Mutations in a nanobody designed against a DUF3906 family protein

The starting design is a 119-residue nanobody (VHH) that meets its target, a DUF3906 family protein from Bacillales, with all three CDRs and part of its framework. Every structure and binding effect described here comes from computational prediction rather than measurement.

Target sequence: MEFKIFGVGEDYTTYVVSQTKEEALELCNSLVREEDQTPIEEVSEVSFESSGRFETESGYQEMTFGEFLGKDFVYENPTIICWNE

Starting design, numbered sequentially rather than by an antibody scheme: QVQLQESGGGLVQAGGSLRLSCAASGTTLSPIYEGWYRQAPGKQREWVAGIFVTGLTNYADFVKGRFTISRDNAKNTVFLQMNSLKPEDTAVYYCNRRYPKTRREDDPWGKGTQVTVSS

Predicted complex (target, then binder):
């Protein structure tokens, strides 16, 4: 249960639930080409009270990361949950 | 270059089941999110279900418990298993992929597959 939220990248930020910023970075960088890799300096921890945009039945809407994860979320491994453009 | 092709739609009676497929070609990159959306005549397109690259899934409340999204990475294909279908599920179903470090408007869409549920 010891997990945090990390934003990976400054222009196009991908939000990851993981235990360390290194785990978040490794996950995100595994999905892109070498020229698109994000340096560790562009990874920062964000609050569960911070907001992202998520698909909902009412459209693509803003909610906090805490609200998105909710009571049913069980941490098992680094997981992408949100991104911005 | 990335092309998405939906299949598996058709006519089914209420209470029936269908399995939609979305096969991708023209890329070796993994998407960060794959979603199913639907649009009925005269209505706005609405999100149905999605699956993150890491396997986390989410569903719109109106399909929760009836629809299941899944992925076969070896086939570069995402599925939507639709059970307990209702007439209000009638729509064209589209798949969409989100890629890292791209604008949402540039992410590819499929051309859609018709699902018709008769009473």
């Amino acid at each position: 249960m010891e997990f945090k939220i990390f934003g990976v990248g400054e222009d196009y930020t991908t939000y990851v639930v993981s235990q360390t910023k290194e785990e978040a970075l490794e996950l995100c960088n595994s999905l892109v080409r070498e020229e698109d890799q994000t340096p560790i300096e562009e990874v920062s921890e964000v609050s569960f009270e911070s907001s992202g945009r998520f698909e909902t039945e009412s459209g693509y809407q803003e909610m906090t990361f805490g609200e998105f994860l909710g009571k049913d979320f069980v941490y098992e491994n680094p997981t992408i949950i949100c991104w911005n453009e | 270059q990335v092309q998405l092709q939906e299949s598996g739609g058709g006519l089914v009676q209420a209470g029936g089941s269908l399995r939609l497929s979305c096969a991708a070609s023209g890329t070796t990159l993994s998407p960060i999110y794959e979603g199913w959306y639907r649009q009925a005549p005269g209505k706005q397109r609405e999100w149905v279900a999605g699956i993150f690259v890491t396997g986390l899934t989410n569903y719109a409340d109106f399909v929760k418990g009836r629809f299941t999204i899944s992925r076969d990475n070896a086939k570069n294909t995402v599925f939507l298993q639709m059970n307990s279908l209702k007439p209000e599920d009638t729509a064209v179903y589209y798949c969409n992929r989100r890629y890292p470090k791209t604008r949402r408007e540039d992410d590819p869409w499929g051309k859609g597959t018709q699902v018709t549920v008769s009473s």

Binder I32, Y33, F52 and R98 gather around W83 on a target strand, and F52 also contacts target F68, I80 and I81. In CDR2, V53 rests on target L31, T54 on L27 and T79, and L56 on F68 and T79. Target E55 takes a hydrogen bond from framework Y37 and a salt bridge from CDR3 R104, while framework W47 packs against it. Elsewhere in CDR3, P100 meets target V32, and K101 reaches target Y12, D36 and T38. All mutations are in the binder.

Incorporating L29->I/R98->S/R103->K is predicted to boost affinity greatly. S98 keeps the arginine's packing on target W83 and adds a hydrogen bond to it. K103 settles against target Y12, which R103 only grazed, while position 29 stays peripheral. The backbone of binder residues 99, 101 and 102 gains hydrogen bonds to target N84, suggesting a better seated CDR3, although F52 leaves target F68. No single mutation can be credited, and all three enter the current lead.

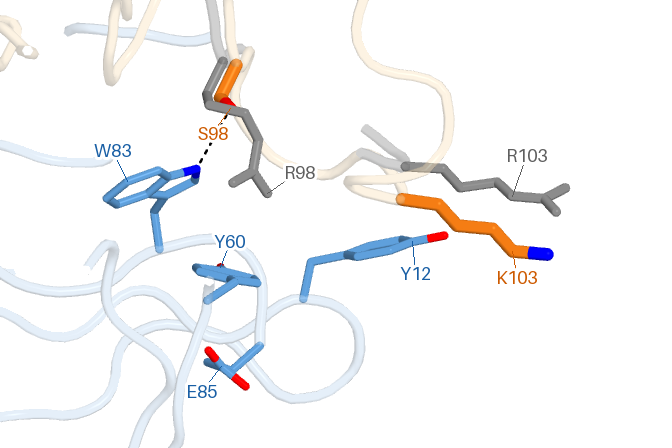
R98->S and R103->K near target Y12, Y60, W83 and E85, with old side chains in gray, new ones in orange and target residues in blue. These views use one predicted model apiece and draw its polar contacts as dashes; the text goes by what most predictions agree on, which may be fewer bonds.

Relative to the current lead, P100->F/K103->S makes the predicted interaction much weaker. P100 had packed on target L31 and V32, and K103 on Y12, but the mutant has no reliable placement. Losing proline may loosen the loop, and serine may be too short to reach Y12. The lead stands.

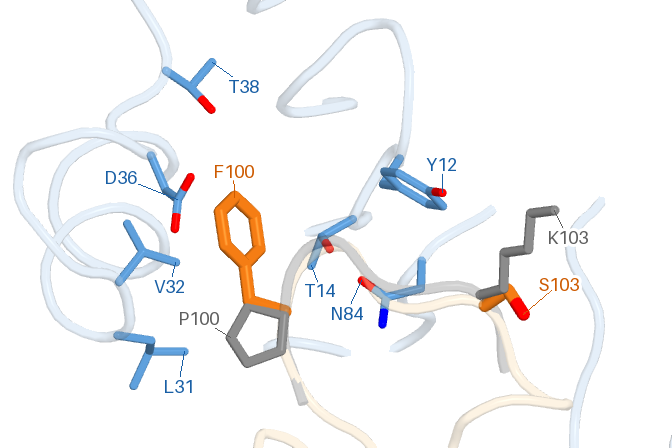
P100->F/K103->S laid onto the earlier pose, near target Y12, L31 and V32.

With S98->H/R104->K, the binder's modelled hold is tighter. H98 both hydrogen bonds to and packs on target W83, as serine did. R104 had lain against target Y60, W83 and N84; K104 stays on Y60, forms a salt bridge with E55 and bonds through its backbone to E85. Binder T54 gains a hydrogen bond to the target I80 backbone. These gains appear to outweigh the loss of the CDR3 bonds to target N84, and both mutations are kept.

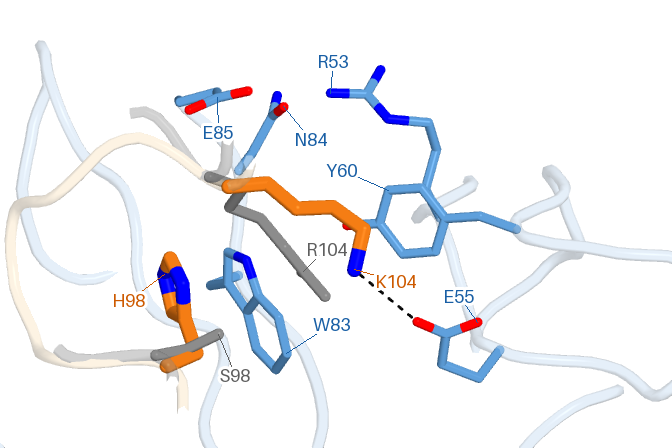
S98->H/R104->K near target E55, Y60, W83 and E85.

Introducing V53->I/L56->D is expected to reduce affinity sharply. The mutant cannot be placed with confidence. V53 had contacted target L31, and L56 target F68, T79 and I81. Putting a carboxylate on that largely nonpolar patch is the likelier problem, since it must shed water to fit, though the isoleucine is not tested alone. Neither is retained.

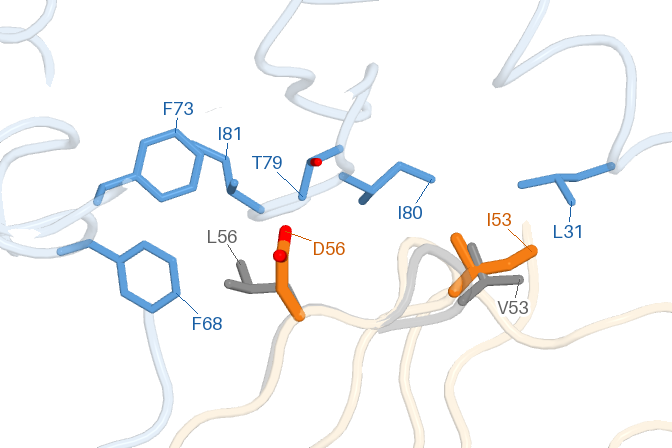
V53->I/L56->D laid onto the earlier pose, near target L31, F68, T79 and I81.

Compared with the current lead, S30->N/V53->Q makes the computed interaction stronger. N30 packs on target L31, which serine scarcely reached, and Q53 preserves the valine's contact with the same residue. The longer amides may cover this leucine while leaving their polar ends in solvent. Binder Y33 gains packing on target E55 and T54 on I80, while A60 leaves target E57. This mutant becomes the lead.

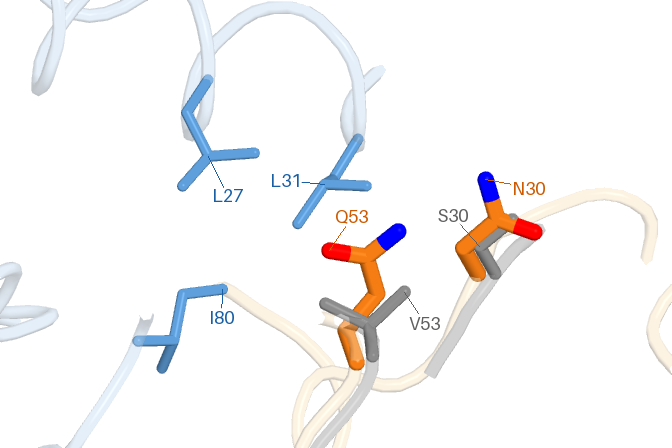
S30->N/V53->Q near target L27, L31 and I80.

For T54->V/K104->R, the predicted hold is much looser. T54 had packed on target L27, T79 and I80 and bonded to the I80 backbone. Valine, similar in shape but lacking the hydroxyl, keeps only L27. R104 retains the links to target E55 and E85 but trades Y60 for W83. The lost hydrogen bond is a plausible cause, although the arginine may contribute. The lead is unchanged.

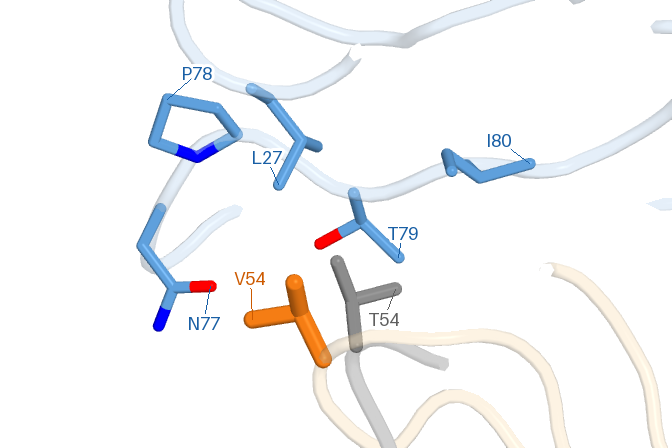
T54->V near target L27, T79 and I80.

Incorporating Y33->R/F52->Y/N58->D is predicted to reduce affinity greatly. No dependable complex emerges. Y33 had packed on target E55 and W83, and F52 on F68, I80, I81 and W83, whereas N58 only brushed F68. Removing one aromatic ring and adding a hydroxyl to the other could disrupt this hydrophobic cluster, and D58 adds charge beside it. All three are discarded.

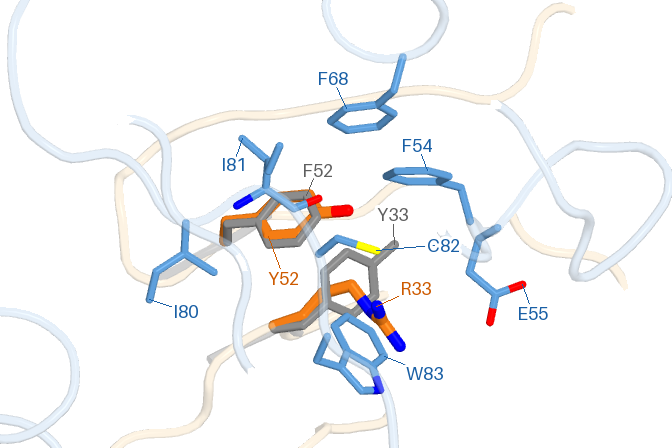
Y33->R and F52->Y laid onto the earlier pose, near target E55, F68, I80, I81 and W83.

Against the current lead, N30->R/L56->V makes the modelled interaction far weaker. R30 gives up target L31 and only skims R33, a like charge. V56 contacts target L31 instead of F68 and T79, and binder Y33, Y37 and W47 all lose their packing on target E55. The disturbance thus extends well beyond the mutated sites, and the mutant is dropped.

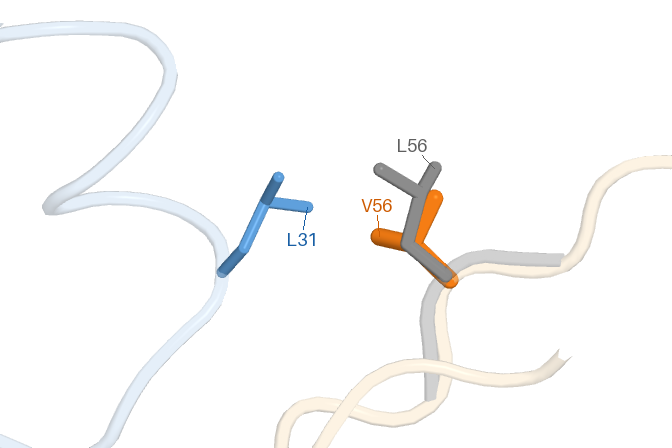
L56->V near target L31, with the old binder laid onto the new pose.

With T54->I/L56->W/N58->T, the expected hold is much looser. The mutant finds no convincing position on the target. Isoleucine cannot make the T54 bond to the target I80 backbone, and tryptophan may be too bulky where L56 met target F68 and T79. N58 had made little contact. The lead stays as it is.

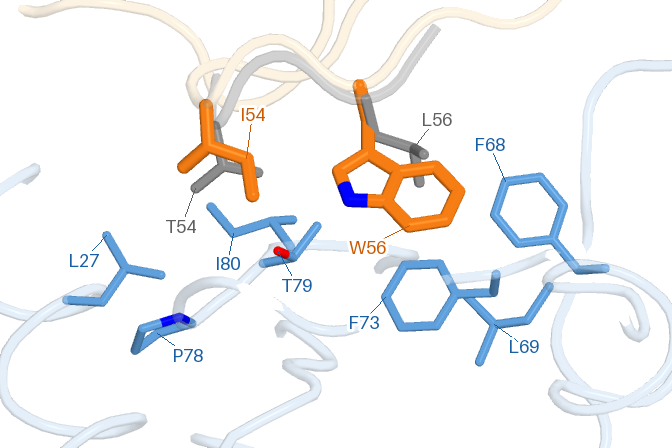
T54->I and L56->W laid onto the earlier pose, near target L27, F68, T79 and I80.

Adding L56->F/P100->W/K104->R is predicted to lower affinity markedly. F56 extends the leucine's contacts to target F73 and I81. Where proline touched only target V32, W100 also reaches V8, Y12, T14, C28 and T38, with hydrogen bonds to T14 and the Y12 backbone. R104 keeps the salt bridge to target E55, while binder F52 exchanges target F68 for C82. This broader interface does not explain the decline, and the mutant is set aside.

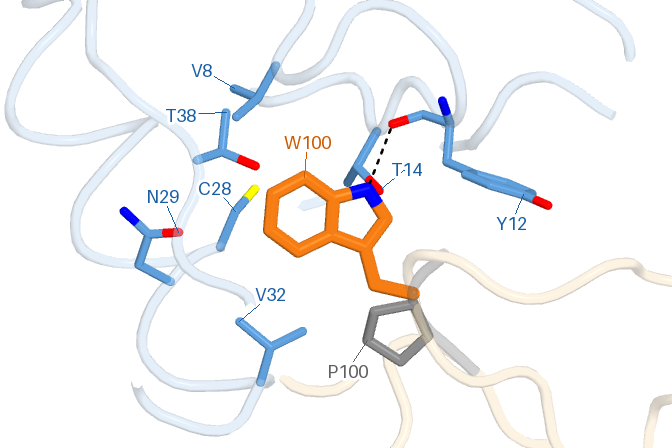
P100->W near target V8, Y12, T14, C28, V32 and T38.

Relative to the current lead, H98->R/K103->R makes the computed interaction much weaker. Both positions revert to their starting residues. R98 packs on target W83 without the hydrogen bond that serine and histidine make, and position 103 remains marginal. Binder T54 also loses its hold on target I80, bonding to T79 instead. The result is consistent with position 98 needing a bond to W83, and H98 and K103 remain.

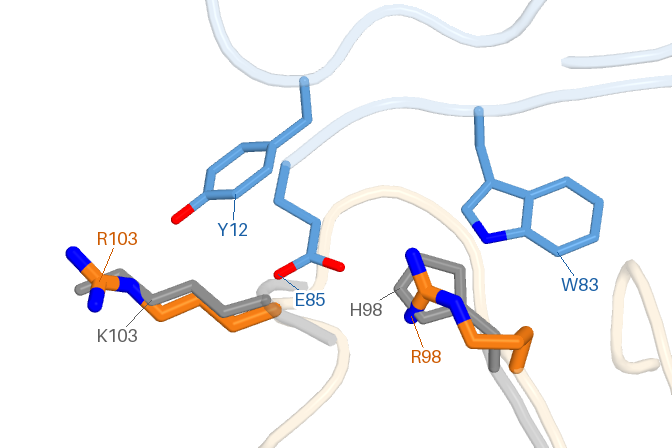
H98->R/K103->R near target Y12, W83 and E85.

For I29->S/K101->N, the modelled hold is far looser. The mutant's placement is uncertain. I29 had packed on target R33, and K101 on Y12 and D36, with hydrogen bonds to T38 and the D36 backbone. Both replacements are smaller and may fall short of these partners. Neither is carried forward.

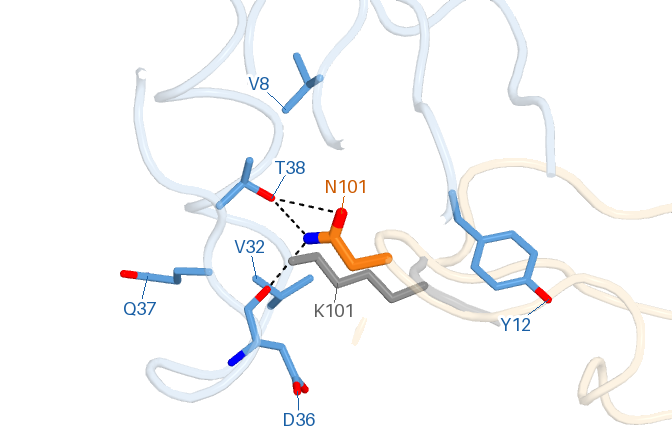
K101->N laid onto the earlier pose, near target Y12, D36 and T38.

Incorporating T54->G/K101->H is predicted to boost affinity. G54 gives up the threonine's contacts, but its backbone bonds to target N77, and neighboring Q53 now forms a backbone-to-backbone hydrogen bond with target I80. Glycine may let CDR2 adopt a shape that replaces the hydroxyl's bond, which valine apparently could not do. H101 keeps the packing on target Y12 and D36 without the lysine's hydrogen bonds, and binder H98 gains a bond to Y12. Although Y33 leaves target E55 and L56 leaves T79, the pair enters the lead.

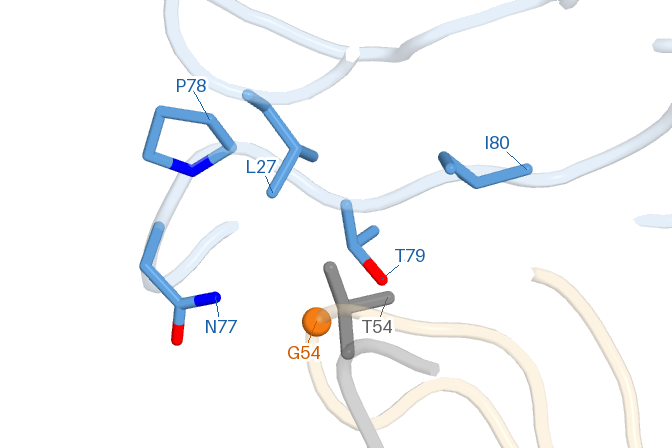
T54->G near target L27, N77, T79 and I80.

Compared with the current lead, L56->Y/Y99->F/P100->Y makes the predicted interaction weaker. Y56 keeps target F68 and F73 but loses I81, and position 99, already marginal, has no lasting contact. Y100 spreads from target V32 to T14, C28, L31 and I80. Meanwhile binder F52 and Q53 lose their links to I80, and Q53 leaves L31, suggesting that the new ring competes with CDR2 for that surface. The lead stands.

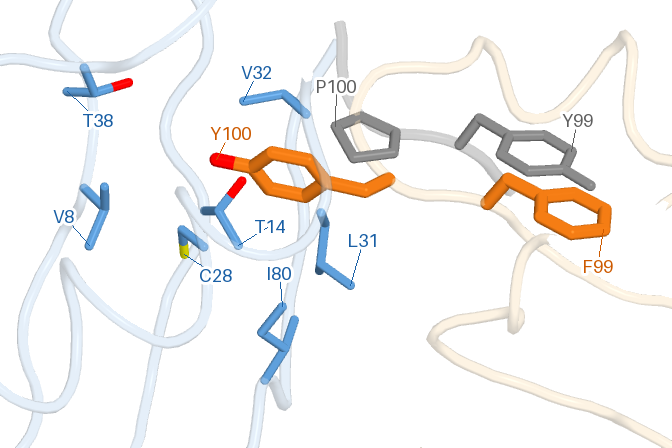
Y99->F and P100->Y near target T14, C28, L31, V32 and I80.

With F52->L/Q53->V, the expected hold is looser. L52 keeps target I80 and I81 but no longer reaches F68 or W83, and binder L56 slips off I81. V53 preserves the backbone bond to target I80 and the packing on L31, and adds packing on L27 and I80. The missing aromatic ring is therefore the likelier cause. F52 and Q53 are retained.

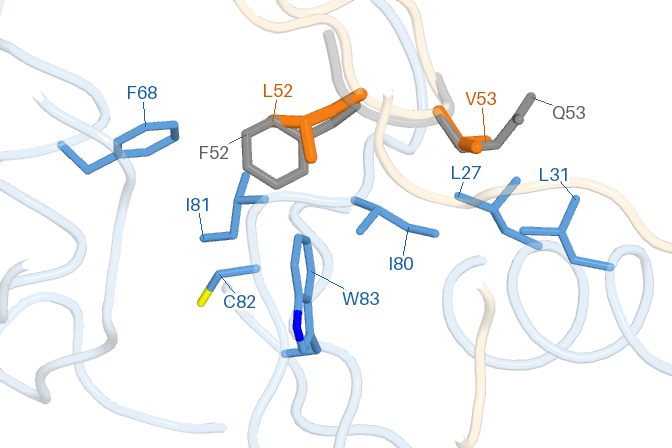
F52->L/Q53->V near target L27, L31, F68, I80, I81 and W83.

Introducing G54->H/K103->Y is predicted to reduce affinity greatly. H54 replaces the glycine's bond to target N77 with one to the F68 backbone and packs on F68, L69, F73 and I81. Y103 packs on target Y12 and E85, where lysine hardly made contact. However, the binder shifts: Y37 and W47 lose their packing on target E55, and F52 leaves I80. The added bulk seems to fit only at the expense of established contacts, and the mutant is not kept.

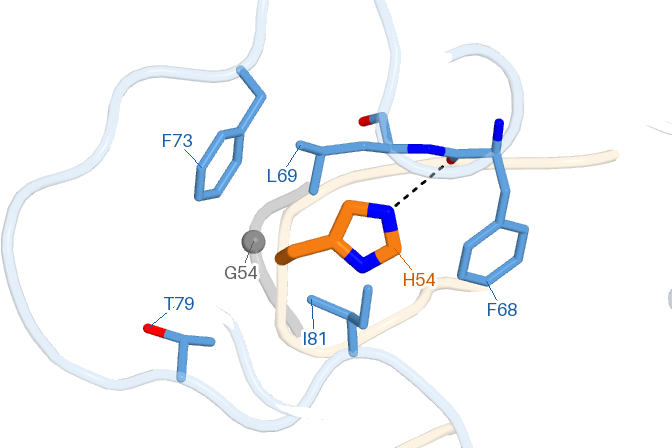
G54->H near target F68, L69, F73 and I81, with the old binder laid onto the new pose.

The best design overall is the lead produced by T54->G/K101->H. It differs from the start by L29->I/S30->N/V53->Q/T54->G/R98->H/K101->H/R103->K/R104->K, has a confidently modelled interface and is predicted to bind far better.

Final design: QVQLQESGGGLVQAGGSLRLSCAASGTTINPIYEGWYRQAPGKQREWVAGIFQGGLTNYADFVKGRFTISRDNAKNTVFLQMNSLKPEDTAVYYCNRHYPHTKKEDDPWGKGTQVTVSS

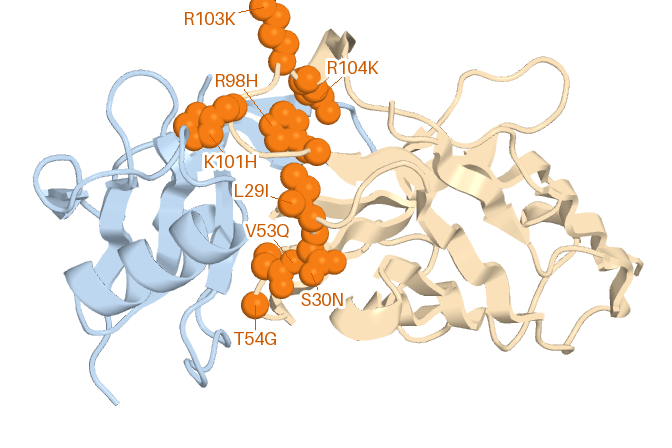
The whole final complex, with the target in pale blue, the binder in pale orange and side chains that differ from the start as orange spheres.

The predictions favor a binder that covers the target's hydrophobic patch of F68, I80, I81 and W83, using phenylalanine at 52 and leucine at 56, with I32 and Y33 flanking W83. They favor a hydrogen-bonding residue at 98, such as histidine, against target W83, and a bond from CDR2 to the target I80 backbone, made by Q53 when 54 is glycine. Target E55 is best served by binder Y37, W47 and a lysine at 104. At the edges, N30 and Q53 suit target L31, a compact proline at 100 suits V32, and histidine at 101 suits Y12 and D36.

Because mutations always came in groups, the cautions are inferences. The predictions disfavor charged, shorter or aromatic replacements at 56, aromatic rings at 100, valine, isoleucine or histidine at 54, replacing Y33 or F52, and restoring arginine at 98 or 104. Extra contacts from a large side chain offer no predicted advantage when the binder loses its seating on target F68, I80 or E55.